The target was an HxlR-type helix-turn-helix domain-containing protein from Lactobacillaceae, and the binder was a nanobody (VHH).

Target sequence: MIKKRGEKMSKAIKGCPIDQTIQAIAGKWKAVIIHVLLHTPVCRFSELQEKLPDCTRRMLALQLKKLTADGIVKKRVYATVPPKTEYSLTSRGKQLGPVIEGMQDWGKQG

Starting nanobody: EVQLVESGGGLVQPGRSLTLSCAASGSSFDDYIDGWYRQAPGKQRELVAAIYDGSTGYADSVKGRFTISRDNAKNSIYLQMNSLRPEDTALYYCARIDEDDPDPEYWGQGTQVTVSS

Predicted starting complex, target first:
Amino acid sequence: MIKKRGEKMSKAIKGCPIDQTIQAIAGKWKAVIIHVLLHTPVCRFSELQEKLPDCTRRMLALQLKKLTADGIVKKRVYATVPPKTEYSLTSRGKQLGPVIEGMQDWGKQG
Amino acid sequence: EVQLVESGGGLVQPGRSLTLSCAASGSSFDDYIDGWYRQAPGKQRELVAAIYDGSTGYADSVKGRFTISRDNAKNSIYLQMNSLRPEDTALYYCARIDEDDPDPEYWGQGTQVTVSS
Repeated sequence: MIKKRGEKMSKAIKGCPIDQTIQAIAGKWKAVIIHVLLHTPVCRFSELQEKLPDCTRRMLALQLKKLTADGIVKKRVYATVPPKTEYSLTSRGKQLGPVIEGMQDWGKQG
Repeated sequence: EVQLVESGGGLVQPGRSLTLSCAASGSSFDDYIDGWYRQAPGKQRELVAAIYDGSTGYADSVKGRFTISRDNAKNSIYLQMNSLRPEDTALYYCARIDEDDPDPEYWGQGTQVTVSS
């Protein structure tokens, strides 16, 4: 009696690695914020707002909170009067550099 | 839910000192910039002192005279006010602040400081 062993196929890929990248930078503003921080390594909240005049203050704050929660951006707070908040990329956030620059290069051709 | 309760105000002569206290209930101060605001009659509230994780800052009008401090064990912040002047007369409030969301969620009753001869 020959027992046919059910050979399982290699586990199907649950998602492609590009999908993980998309989730990290998805939305209108995340990629643009990361682009700004790649070229201005430490930005105050007010400086980011000046560089992104079409982004409302509320939307900018929301996007920075999400990027910080995802470990892409780090926040430094200084208790001056008025208070200062500075944003920069983490090591993980800096690793998105080639991806963001590729997006920019493609958009220039476009 | 967080409640901030100010105390320690009073009537004092110019050149004297007061210490204001702000007790928090319900949550710690760890995640926020804590600040003292004041509002003089007919003027807008202004931030006069702020503290975050050991870092402090002051409005120019109070530098060198006011000192903010925090006692995490008592869940409280303090404002030491020295060399008081008549222009320091105001209703003083503590609040939690964030540059990303600069409007405090609520204001307490405040504590009145009156500096007069």

The site on the target spanned helices (F45, R57, A61, L64, K65, T68), strands (K75, V77, K84, T85, Y87) and a loop (A79, T80, V81, P83). Numbering ran sequentially along each chain rather than by an antibody scheme. Nothing was measured; all structures and effects on binding were computed.

In the starting nanobody, I33 of CDR1, framework L47, A50 and Y52 of CDR2, and I97 of CDR3 covered a nonpolar patch made of target V77, A79, V81 and P83. Further along CDR3, E99, D100 and P102 met target F45, R57, A61 and T85. Each mutant was built from and compared with the template, meaning the best design so far.

## Mutant 1: G57M and A59Y

Together, the CDR2 swaps G57M and A59Y were computed to be unfavorable. Binder G57 had formed a backbone-to-backbone hydrogen bond with target A79, while A59 grazed target V81. The mutant could not be placed reliably, so crowding of the target loop by the larger side chains was only a possible explanation.

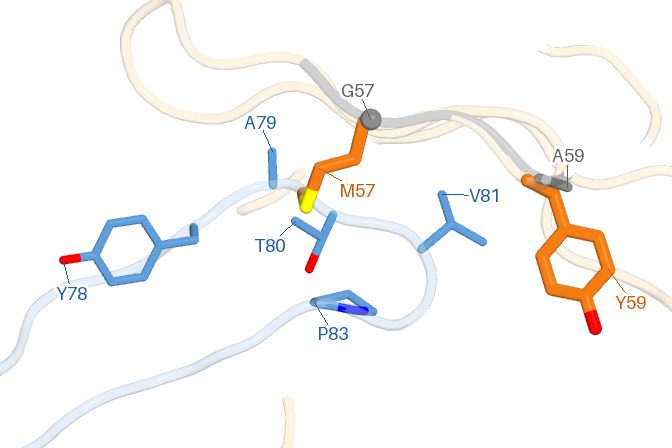
G57M and A59Y overlaid on the template pose near target A79 and V81, with old side chains gray, new ones orange and target residues blue. These views use one predicted model apiece and draw its polar contacts as dashes; only those that persist from model to model count as bonds in the text.

## Mutant 2: S55L

With S55L in CDR2, computed binding went down. The serine had sat at the rim, just reaching target Y78 and A79. No dependable bound arrangement emerged for the leucine version, and those slight contacts did not explain the loss.

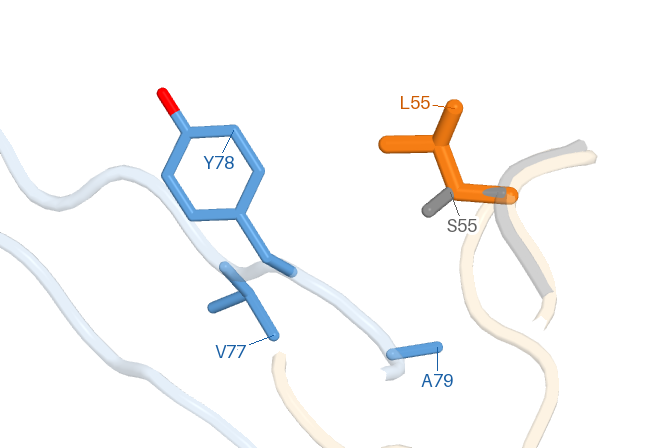
S55L overlaid on the template pose beside target V77, Y78 and A79.

## Mutant 3: I33W

The CDR1 swap I33W was computed to be unfavorable. Isoleucine had rested against target V77 and P83, an aliphatic side chain on an aliphatic surface. The much larger indole may not have fitted there, although the mutant's position on the target was uncertain.

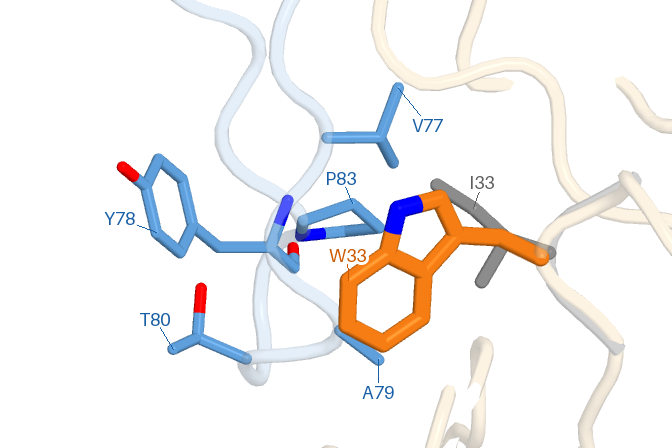
I33W overlaid on the template pose near target V77, A79 and P83.

## Mutant 4: Y52H

Y52H in CDR2 left computed binding about level, and the template was kept. Histidine lay against target V77 as tyrosine had, suggesting that a smaller ring could supply a similar flat face.

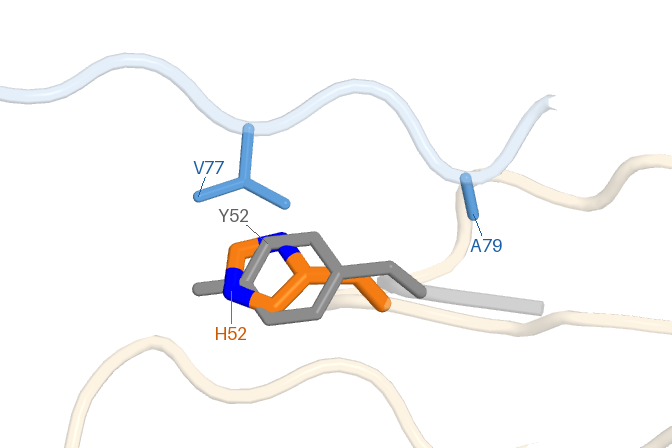
Y52H beside target V77 and A79.

## Mutant 5: G57T

Computed binding fell with G57T. The backbone hydrogen bond from binder G57 to target A79 had brought the chains close together, and a branched side chain could have hindered that approach or changed the local backbone shape. The modelled complex was too uncertain to tell.

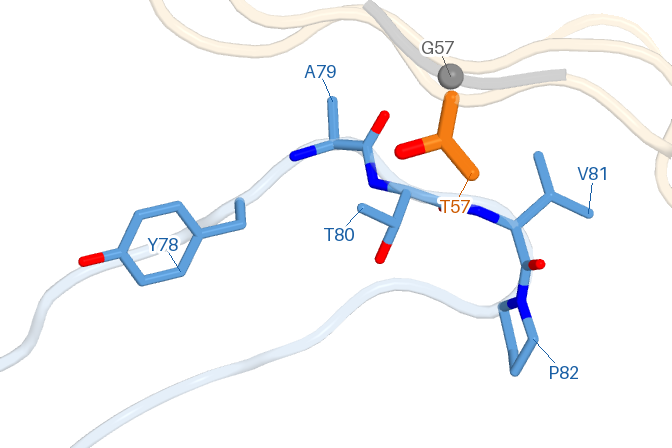
G57T overlaid on the template pose near target A79, T80 and V81.

## Mutant 6: G57W and D100I

Combining G57W with the CDR3 swap D100I was computed to be unfavorable. Binder G57 had paired with target A79, while D100 had touched target F45 and A61 and bonded through its backbone to target R57. The mutant had no trustworthy placement. Its loss resembled the earlier glycine replacements, but could not be assigned to either swap.

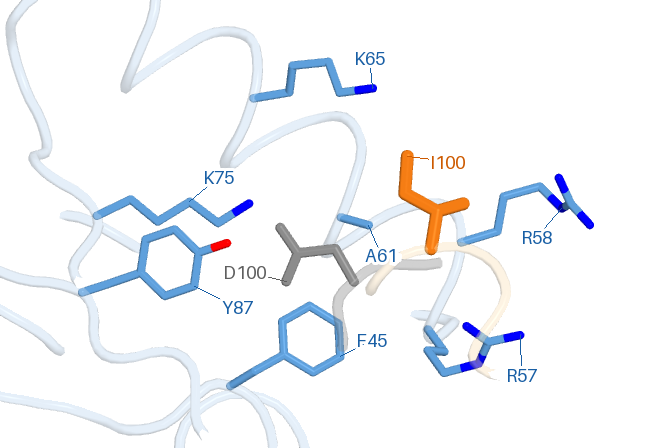
D100I overlaid on the template pose among target F45, R57, A61 and K65.

## Mutant 7: I33T and I51F

When I33T was paired with I51F in CDR2, computed binding went down. Threonine offered less nonpolar surface where binder I33 had covered target V77 and P83. Binder I51 had only brushed target A79, so phenylalanine might instead have disturbed the nanobody's own packing. With the binding geometry unresolved, both ideas remained conjecture.

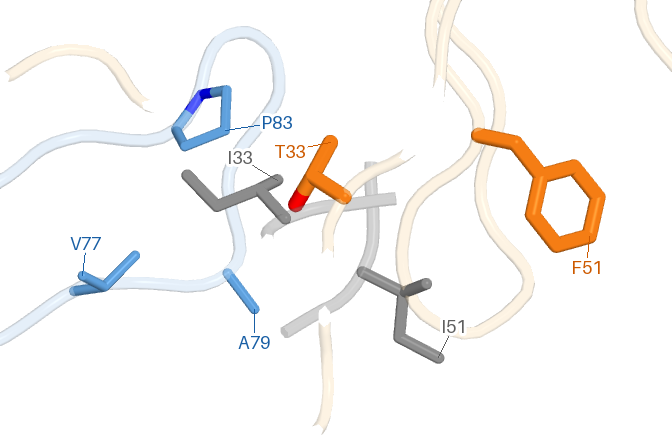
I33T and I51F with target V77, A79 and P83.

## Mutant 8: D100L and P102A

The CDR3 swaps D100L and P102A were computed to be roughly neutral, leaving the starting design as the template. Leucine kept the contacts with target F45 and A61 but lacked the backbone bond to target R57, which alanine also touched less than proline had. Binder E99 exchanged its hydrogen bonds with target T85 for a salt bridge to target K75. Gains and losses may have cancelled.

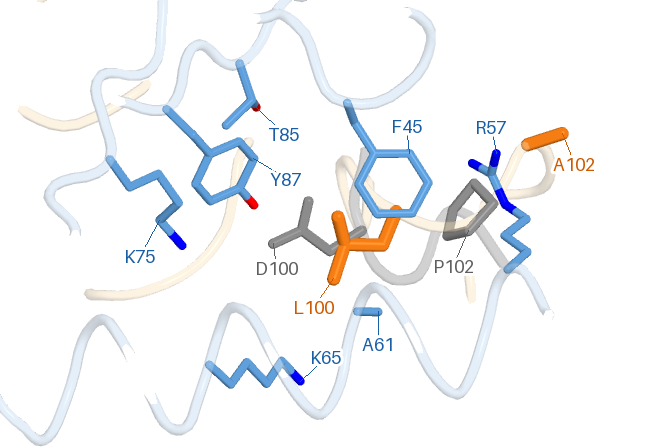
D100L and P102A near target F45, R57 and A61.

## Mutant 9: E99I and D101T

With E99I and D101T in CDR3, computed binding went up sharply, and this mutant became the template. Glutamate had hydrogen-bonded to target T85; isoleucine bonded to it through the backbone and laid its side chain on target K75 and V77. Binder D101 had scarcely reached target R57, whereas T101 settled against target F45.

The neighbors shifted too. Binder D100 left target F45, gaining a salt bridge to K65 and a backbone bond to Y87, and binder P102 moved from target R57 to P83. Replacing the acidic side chains apparently let the loop seat better on nonpolar surface, though neither swap was tried alone.

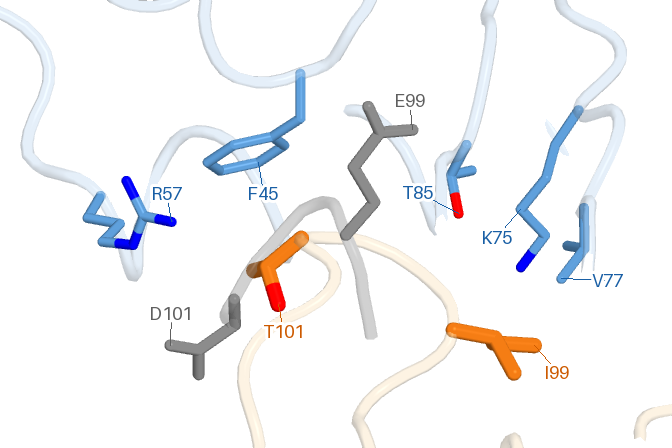
E99I and D101T near target F45, K75, V77 and T85, with the old binder overlaid on the new pose.

## Mutant 10: T101R

T101R was computed to be strongly unfavorable. Threonine's contact with target F45 gave way to a glancing one with target R57. Binder D100 lost its salt bridge to target K65 and its backbone bond to Y87, and binder P102 came off target P83. A long cation near the target's arginine plausibly displaced the loop.

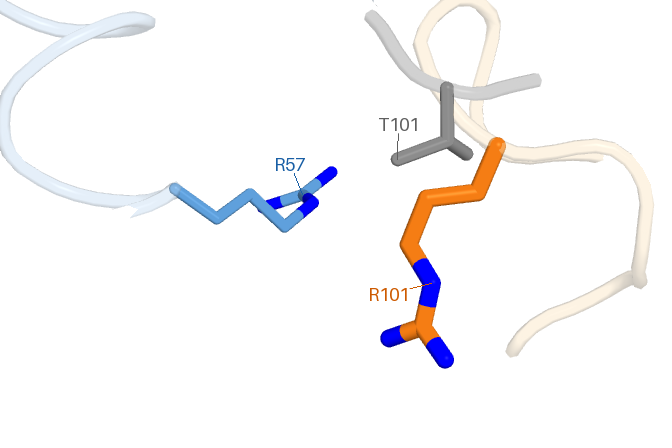
T101R near target R57, with the old binder overlaid on the new pose.

## Mutant 11: Y52H and I99V

Computed binding declined when Y52H and I99V were combined. Histidine still met target V77, but valine sat on target P83 and T85 instead of K75 and V77, and its backbone bonded to target R57 rather than T85. Binder I97 lost target P83, while D100 traded its K65 salt bridge and Y87 backbone bond for contacts with target F45, R57 and T85. CDR3 seemed to have slipped toward its starting arrangement.

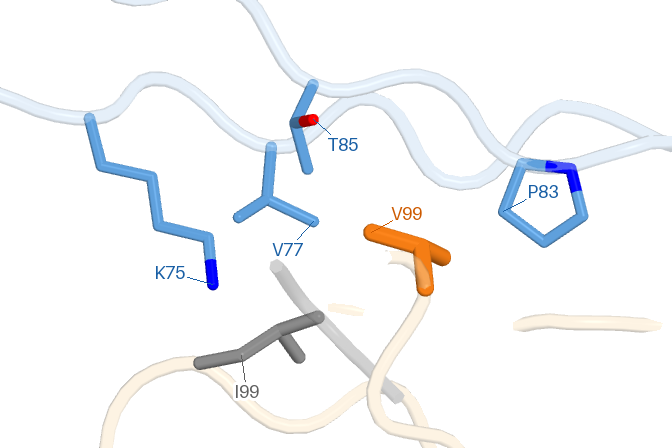
I99V with target K75, V77, P83 and T85.

## Mutant 12: T101E

The swap T101E was computed to be unfavorable. Glutamate formed a salt bridge with target K65 but gave up the packing on target F45. The backbone bonds from binder I99 and D100 to target T85 and Y87 disappeared, as did the contact of binder I97 with target P83. Long side chains of either charge thus appeared less suitable here than compact threonine.

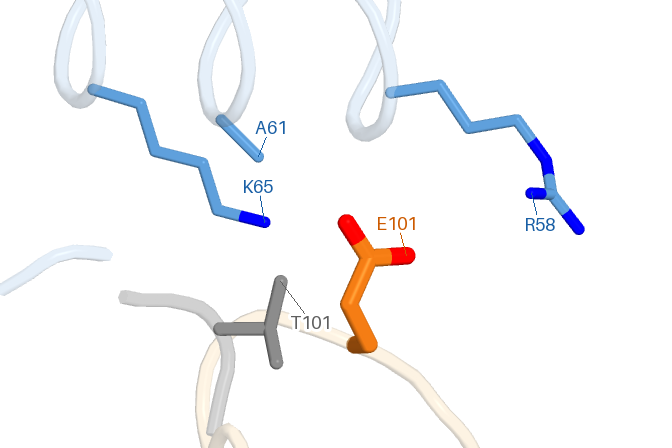
T101E near target R58, A61 and K65, with the old binder overlaid on the new pose.

## Mutant 13: I99V

On its own, I99V left computed binding essentially unchanged and was not carried forward. Valine lost target K75 but kept V77 and the backbone bond to T85. Other contacts were reshuffled: binder D100, for example, lost its backbone bond to target Y87 and gained packing on F45 and A61. Y52H and I99V were therefore each tolerated singly though not together, with the caveat that Y52H had been tried alone on the earlier template.

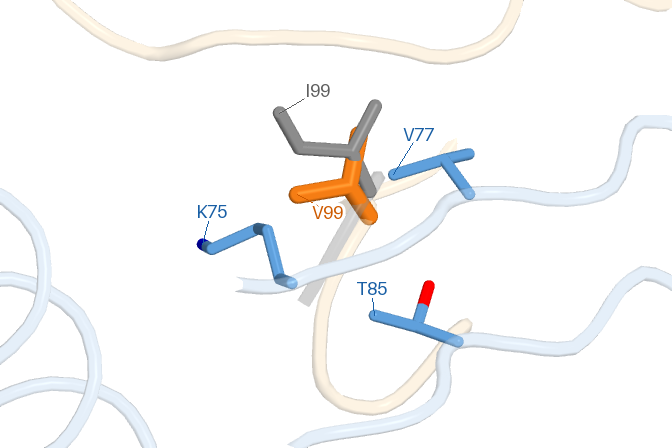
I99V beside target K75, V77 and T85.

## Mutant 14: D100F

D100F was computed to be favorable and entered the template. Aspartate had made salt bridges with target K65 and K75 and a side-chain hydrogen bond to Y87. Phenylalanine instead nestled among target L64, K65, K75 and Y87, preserving the backbone bond to Y87. Lysines carry long hydrocarbon stems, and burying a ring against these and their neighbors was probably worth more than pairing with their charged tips.

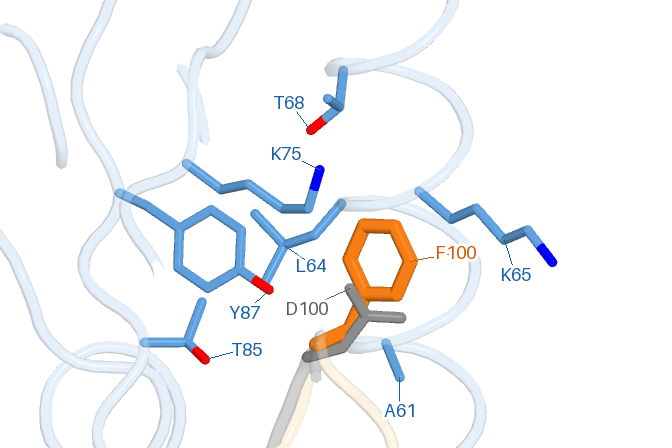
D100F among target L64, K65, T68, K75 and Y87.

## Mutant 15: I99A

Computed binding rose with I99A, which was carried forward. Alanine surrendered the packing on target K75 and V77 but held the backbone bond to T85. Binder D31 and D98 gained salt bridges to target K75 and K65, respectively, and binder F100 reached target T68. The smaller side chain may have made room for these residues to approach.

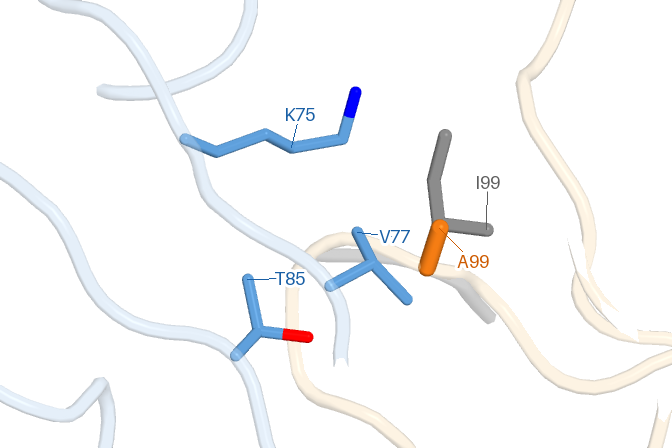
I99A beside target K75, V77 and T85.

## Mutant 16: P102G

P102G made little difference to computed binding, so the template retained proline. That ring had leaned on target P83 and K84, whereas glycine made no lasting contact. The proline's packing apparently contributed little overall.

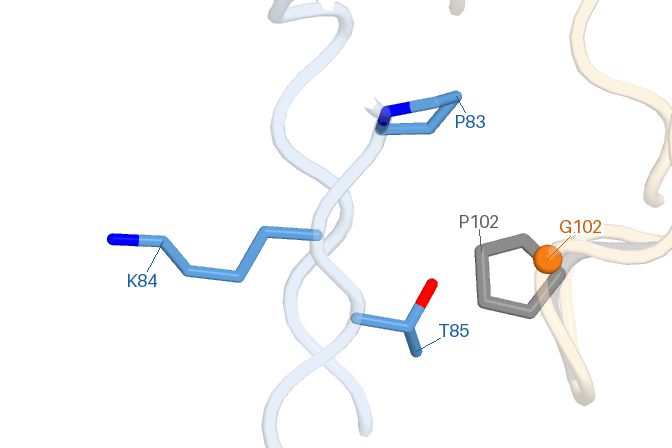
P102G near target P83, K84 and T85.

## Mutant 17: T56I

The CDR2 swap T56I was computed to be about neutral and was not kept. Either residue only skimmed target A79, as expected of a peripheral position. Binder S55 gained a hydrogen bond to the backbone of target A79 without evident benefit.

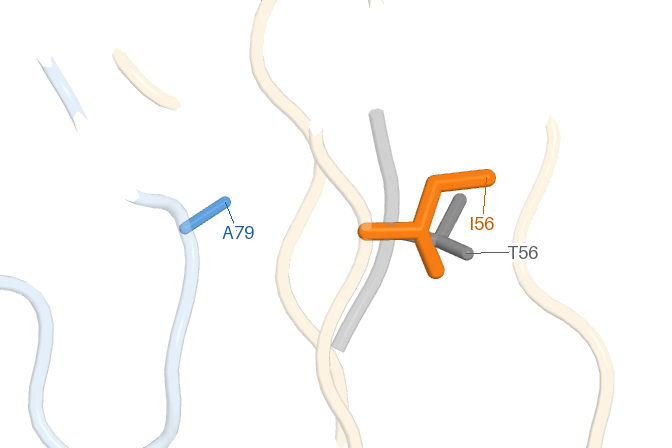
T56I beside target A79.

## Mutant 18: Y52E and F100R

With Y52E and F100R, computed binding dropped steeply. Binder Y52 had covered target V77, and F100 had filled the pocket lined by target L64, K65, T68, K75 and Y87. No reliable complex was obtained. A carboxylate facing valine and an arginine between lysines were both plausible mismatches, but their effects could not be separated.

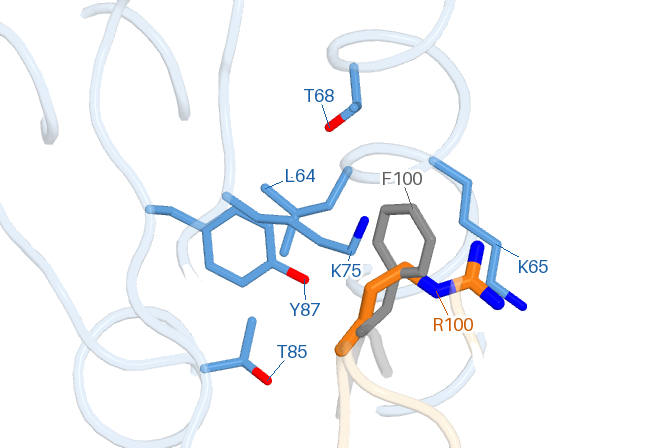
F100R overlaid on the template pose among target L64, K65, K75 and Y87.

## Mutant 19: Y52N

Y52N was computed to be unfavorable, and the template stood. Asparagine hydrogen-bonded to the backbone of target V77 and touched A79, replacing the ring's packing on V77. Binder I33 and A99 picked up contacts with target A79 and V77, respectively, but binder D98 lost its salt bridge to target K65. Alongside the single histidine swap, this suggested a preference for a ring here.

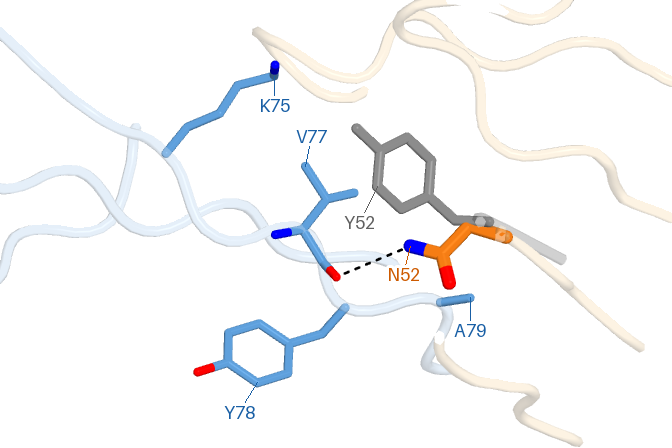
Y52N with target K75, V77, Y78 and A79.

## The overall best design

The best design was mutant 15, which differed from the start by E99A, D100F and D101T and had far stronger computed binding.

Final nanobody: EVQLVESGGGLVQPGRSLTLSCAASGSSFDDYIDGWYRQAPGKQRELVAAIYDGSTGYADSVKGRFTISRDNAKNSIYLQMNSLRPEDTALYYCARIDAFTPDPEYWGQGTQVTVSS

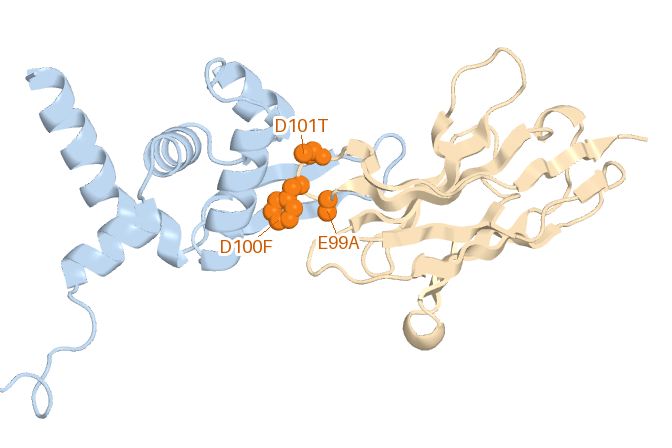
The whole final complex, with the target pale blue, the binder pale orange and the side chains changed by E99A, D100F and D101T as orange spheres.

In this confidently modelled interface, CDR3 lay across the target's helices and strands. The predictions favored phenylalanine at binder position 100, filling the pocket of target L64, K65, T68, K75 and Y87. Beside it they favored a small residue at 99, with its backbone bonded to target T85, and a compact, uncharged threonine at 101 against target F45. Acidic residues fitted around this core, where binder D31, D98 and D103 paired with target K75, K65 and R57, respectively.

On the target's nonpolar strand and loop, the predictions favored keeping binder I33 and a ring at 52 against target V77, and glycine at binder 57 for backbone pairing with target A79. Binder L47 and A50 completed that surface but were never varied, while positions 56 and 102 tolerated the swaps tried. The predictions argued against long charged side chains at 101, charging positions 52 and 100 together, and added bulk at 33, 55 or 57.